The binder, an antibody Fv, covered a largely helical surface of nitrogen regulatory protein P-II from Alphaproteobacteria. One stretch of this surface was rich in arginine, while another set acidic side chains beside hydrophobic ones. All structures and binding changes were predicted by computer, not measured in the lab.

Target sequence: MQTHPKKRIEIVVEYPALRRLLDRLDRSQVTGYTVIPALAGRGHDGPWSSEGLAGDAGRMMMVICITDPARLDPVLEEVYAVVARHIGIVTISDVQVIRSDHF

Starting design: VH: QVQLQQSGGGLVQPGGSMKIFCAASGFTKMPRAMDWVRQSPEKGLEWVAEIYDEEFDYETYYAESVKGRFTITRDDSKSRMSLQMNSLRAEDTGIYYCSGQEGPTYYWGQGTTVTVSS VL: DIQLTQTPLSLPVSLGDQASISCRSSQSLAVYKGVNYLHWYLQKPGQSPKLLIYKATNRDSGVPDRFSGSGSGTDFTLKISSVEAEDLGVYFCSQDLVFGTFGGGTKLEIK

Residues were numbered sequentially along each chain. The heavy chain mainly covered target L18 to Y33, while the light chain covered target D73 to R85 and also reached R20, R24 and R27. Each candidate was built on and compared with the reference, the best design so far.

## Candidate 1

Light-chain Y32N and L97H replaced a tyrosine that hydrogen-bonded to target D73 and lay against L76, E77 and Y80, and a leucine touching target A81. The candidate scored below the reference and was dropped. It could not be placed reliably on the target, but asparagine was probably too short to cover the tyrosine's patch.

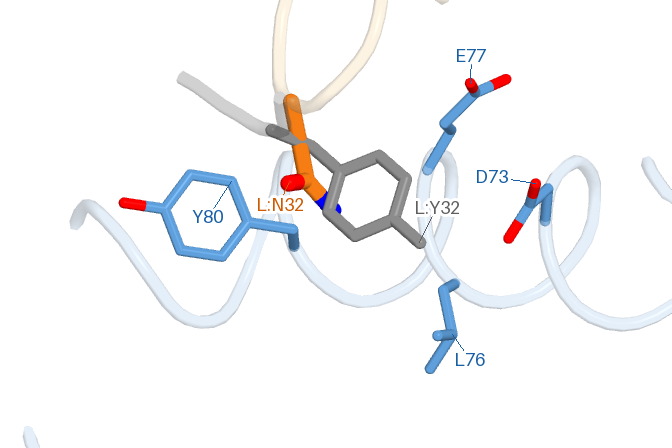
Light-chain Y32N, with the old side chain gray, the new one orange, and target D73, L76, E77 and Y80 blue. In every panel, a dashed line is a polar contact in that particular model; a bond that most other predictions lack is treated as absent in the text.

## Candidate 2

Heavy-chain Y52F altered a ring resting on target R19, and heavy-chain Q101H replaced a glutamine that lay against and hydrogen-bonded to target R27. The pair was predicted to strengthen binding greatly and became the reference. The phenylalanine touched target R20 as well as R19, while the histidine kept the glutamine's contacts. Flat rings may have suited these arginines, though neither replacement was tested alone.

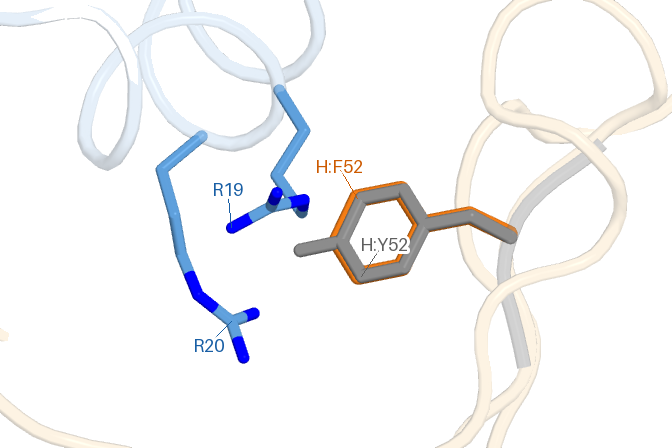
Heavy-chain Y52F beside target R19 and R20.

## Candidate 3

Light-chain D60E and G100Y changed positions with no consistent target contact. This candidate scored above the reference, and both replacements were carried forward. The glutamate remained unengaged, whereas the tyrosine hydrogen-bonded to target R27, a plausible but unisolated source of the gain.

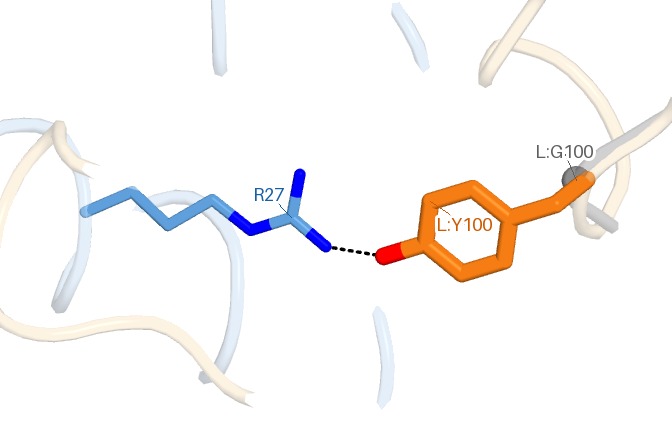
Light-chain G100Y with target R27.

## Candidate 4

Heavy-chain H101D replaced the histidine on target R27, and light-chain Y32H the tyrosine spanning target D73, L76, E77 and Y80. Predicted binding weakened sharply, so the reference stood. No dependable complex emerged to explain why, although aspartate could in principle have paired with the arginine.

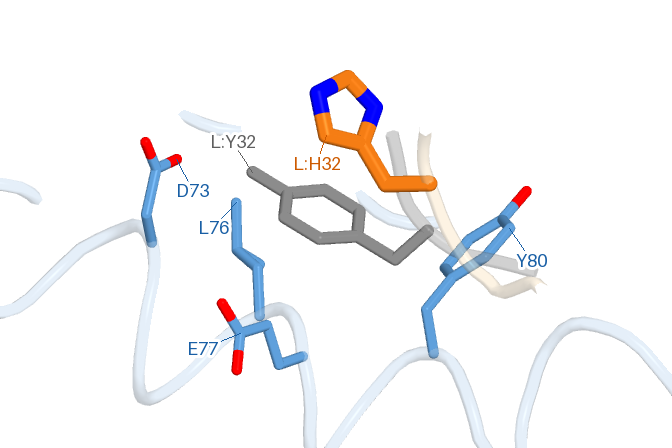
Light-chain Y32H, overlaid on the reference pose, with target D73, L76, E77 and Y80.

## Candidate 5

Heavy-chain R32L accompanied light-chain Y37I. The arginine had touched target L22 and D23, salt-bridged to D26 and hydrogen-bonded to Y33; the tyrosine had touched target E77 and A81 and bonded to the E77 backbone. The candidate scored far below the reference and was discarded. Leucine retained only the packing, isoleucine merely grazed target R24 and A81, and heavy-chain Y61 no longer rested on target R19. Lost polar bonds and looser packing probably both contributed.

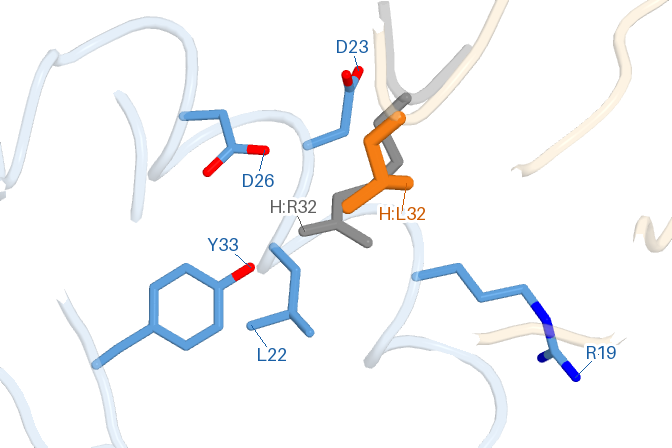
Heavy-chain R32L among target R19, L22, D23, D26 and Y33.

## Candidate 6

Heavy-chain H101W enlarged the ring on target R27, while light-chain Y32F removed the hydroxyl that bonded to target D73. Together they were predicted to weaken binding greatly, and neither was kept. The binder's placement was uncertain, leaving crowding by tryptophan and the missing hydrogen bond as conjectures.

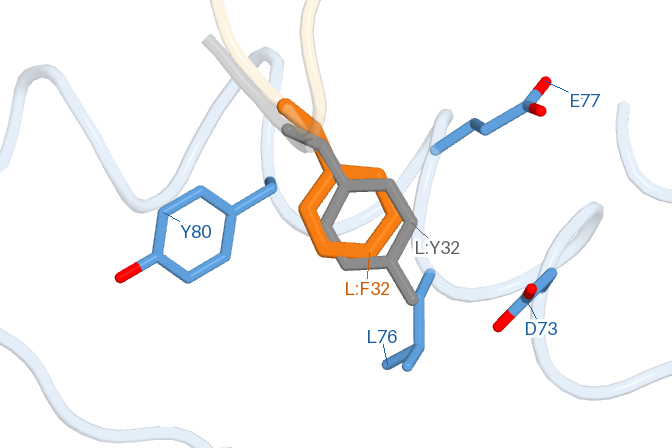
Light-chain Y32F near target D73, L76, E77 and Y80.

## Candidate 7

Light-chain Y32S shortened the residue covering target D73, L76, E77 and Y80, and light-chain L97R replaced a leucine against target A81 and R85. The result scored far below the reference and was set aside. New contacts could not be assigned, but lost aromatic packing or repulsion from target R85 may have been responsible.

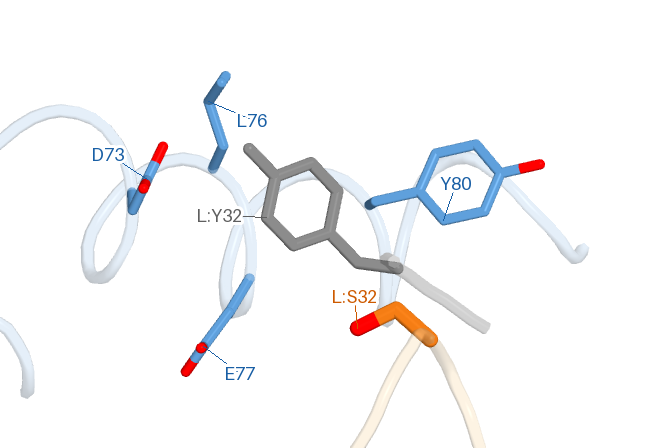
Light-chain Y32S with target D73, L76, E77 and Y80.

## Candidate 8

Light-chain Y32N and Y37W changed the tyrosines that flanked target E77 and reached D73 and A81, respectively. Binding was predicted to weaken substantially, and the reference was retained. Tryptophan lay against target E77, E78 and A81 without the former backbone bond, asparagine only brushed target Y80, and light-chain K33 lost its salt bridge to target D73. The larger ring apparently could not offset these losses.

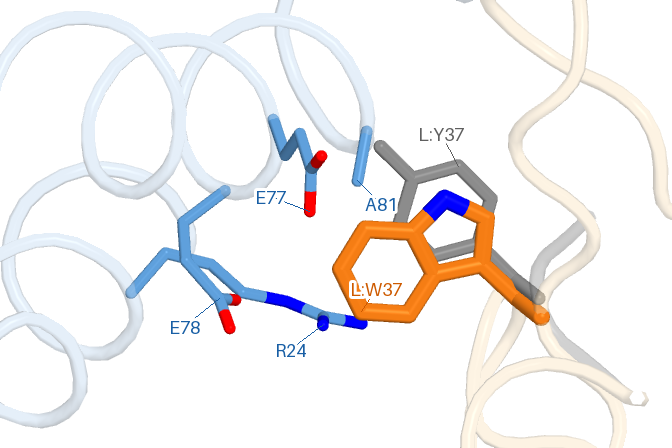
Light-chain Y37W beside target R24, E77, E78 and A81.

## Candidate 9

Heavy-chain R32I removed the arginine bonded to target D26 and Y33, and heavy-chain F52L removed the ring on target R19 and R20. This pair scored far below the reference and was abandoned. No reliable binding geometry was found, though isoleucine's inability to form the arginine's polar bonds offered a possible reason.

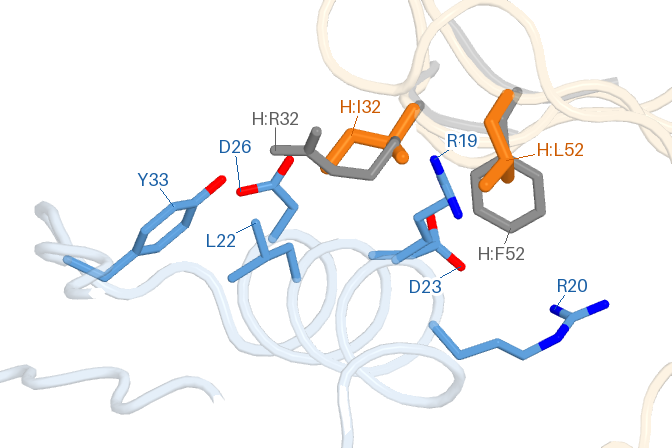
Heavy-chain R32I and F52L with target R19, R20, L22, D23, D26 and Y33.

## Candidate 10

Heavy-chain H101R and P104I replaced the residues contacting target R27 and Q29, respectively. A large weakening of binding was predicted, and both were rejected. The new arginine formed a salt bridge with target D23 but lay against the similarly charged R27, without the histidine's hydrogen bond. Isoleucine left target Q29 and scarcely reached R27. Repulsion and lost contacts likely outweighed the new bridge.

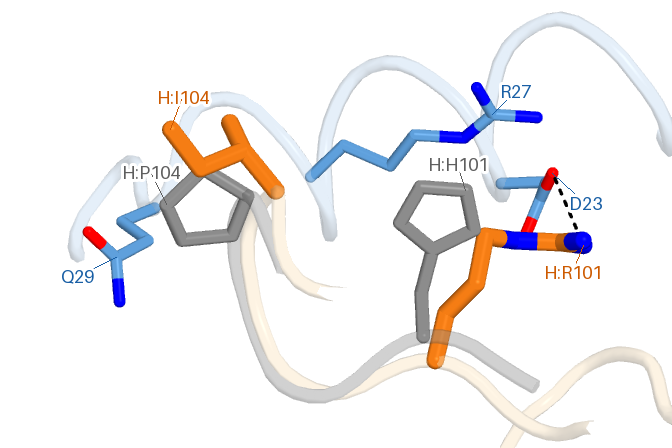
Heavy-chain H101R and P104I near target D23, R27 and Q29.

## Candidate 11

Heavy-chain H101Q restored the original residue facing target R27, while light-chain K55R replaced a lysine salt-bridged to target E77 and E78. The candidate scored far below the reference, which stayed in place. Its modelled arrangement was too uncertain to explain the loss or attribute it to either replacement.

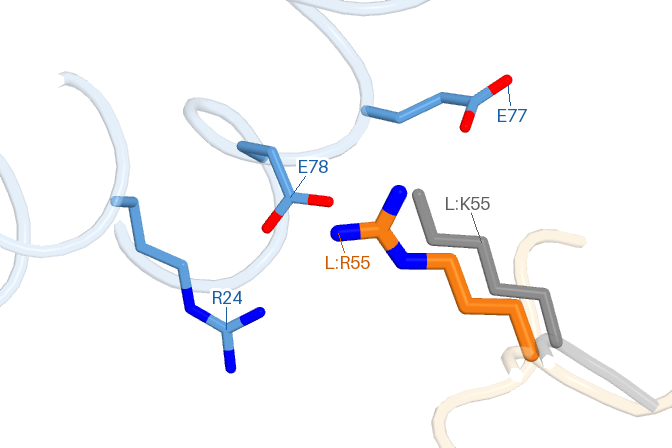
Light-chain K55R, superimposed on the reference pose, with target R24, E77 and E78.

## Candidate 12

Light-chain D96G removed an aspartate paired with target R24 and R27, and light-chain L97D replaced the leucine on target A81 and R85. These replacements were predicted to weaken binding severely and went no further. Without a trustworthy complex, it could only be inferred that the shifted charge failed to make up for the original salt bridges and hydrophobic contact.

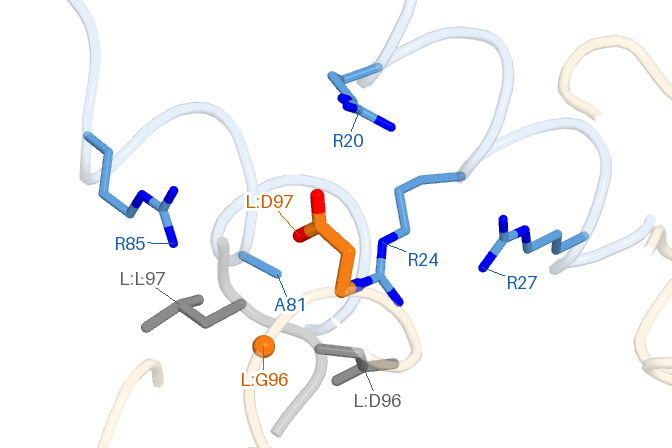
Light-chain D96G and L97D among target R20, R24, R27, A81 and R85.

## Candidate 13

Heavy-chain F56Y added a hydroxyl to the ring on target L18, R19 and L22, and light-chain F99N replaced the ring on target R20. The combination scored far below the reference and was not kept. Tyrosine preserved the packing and hydrogen-bonded to the target R19 backbone, but asparagine hardly met target R20, and light-chain Y37 lost its packing against target E77. The losses may have exceeded the new bond's value.

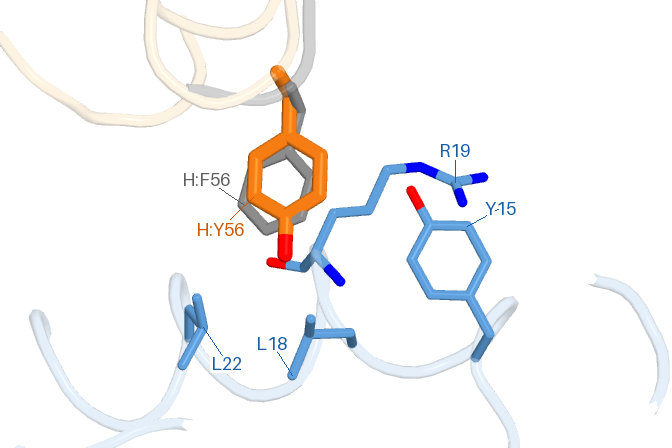
Heavy-chain F56Y beside target Y15, L18, R19 and L22.

## Candidate 14

Heavy-chain E55L replaced a glutamate that grazed target L22, while light-chain Y37F altered the tyrosine touching target E77 and A81 and bonded to the E77 backbone. The candidate scored above the reference and succeeded it. Leucine still only grazed target L22, and phenylalanine kept just the A81 contact. Packing was also lost between heavy-chain R32 and target L22, and between light-chain F99 and target R20. The contacts did not explain the gain.

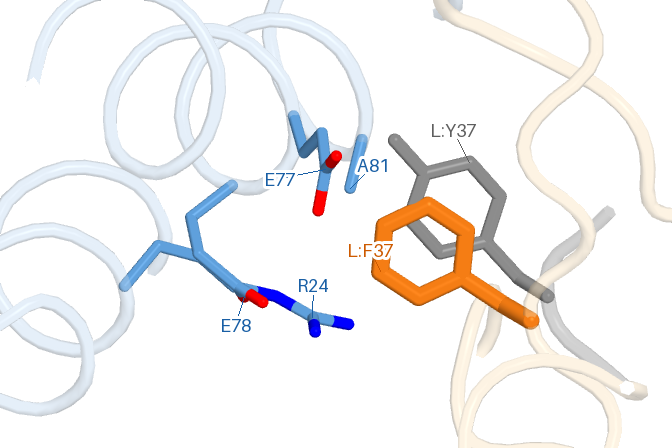
Light-chain Y37F with target R24, E77, E78 and A81.

## Candidate 15

Heavy-chain F52V replaced the ring on target R19 and R20, and light-chain F37L the ring on target A81. Binding was predicted to weaken greatly, leaving the reference unchanged. Valine touched only target R19, while leucine kept A81. Elsewhere, heavy-chain R32 regained target L22, heavy-chain E50 salt-bridged to target R19, and light-chain V31 reached target A81. These additions apparently did not compensate for the missing aromatic surfaces.

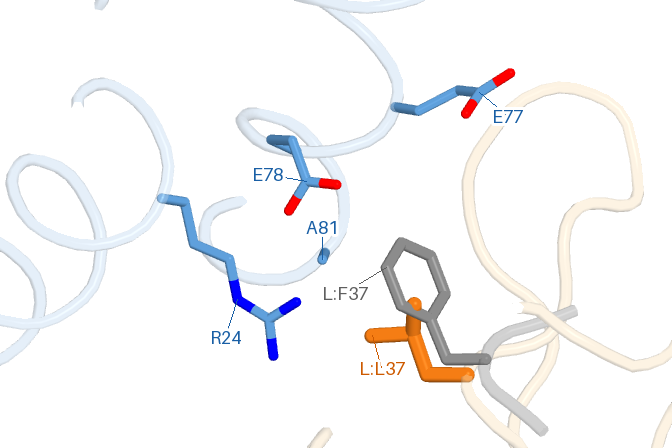
Light-chain F37L near target R24, E77, E78 and A81.

## Final design and target preferences

Candidate 14 was the best overall, scoring far above the starting design with a confidently modelled interface. It carried heavy-chain Y52F, E55L and Q101H, and light-chain Y37F, D60E and G100Y.

Final design: VH: QVQLQQSGGGLVQPGGSMKIFCAASGFTKMPRAMDWVRQSPEKGLEWVAEIFDELFDYETYYAESVKGRFTITRDDSKSRMSLQMNSLRAEDTGIYYCSGHEGPTYYWGQGTTVTVSS VL: DIQLTQTPLSLPVSLGDQASISCRSSQSLAVYKGVNFLHWYLQKPGQSPKLLIYKATNRESGVPDRFSGSGSGTDFTLKISSVEAEDLGVYFCSQDLVFYTFGGGTKLEIK

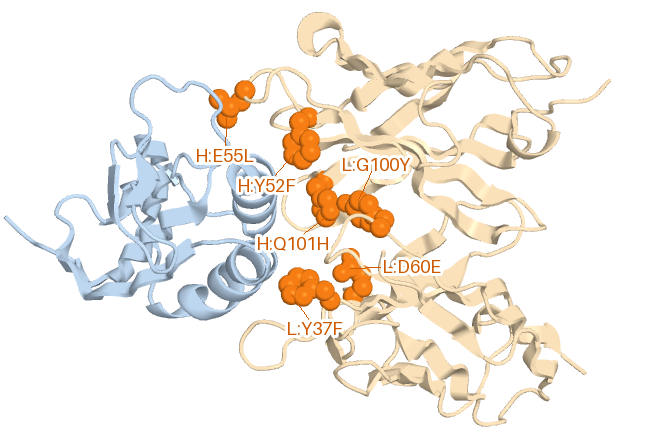
The final complex, with the target pale blue, the binder pale orange and side chains differing from the start as orange spheres.

Because replacements came in pairs, preferences at single positions remained inferences. Around target R19, R20, R24 and R27, the predictions favored rings supported by acidic residues: phenylalanine at heavy-chain 52 and 56, histidine at heavy-chain 101 and tyrosine at light-chain 100, with salt bridges from heavy-chain E50 and E59 and light-chain D96. Heavy-chain R32 supplied the positive partner for target D26.

Along target D73 to R85, they favored keeping light-chain Y32 for packing and hydrogen bonding, light-chain K33 and K55 against the acidic residues, and light-chain F37 and L97 over target A81. They disfavored candidates that exchanged interface rings for aliphatic or small polar side chains, enlarged them to tryptophan, removed established salt bridges, charged light-chain 97, or placed a positive charge against target R27.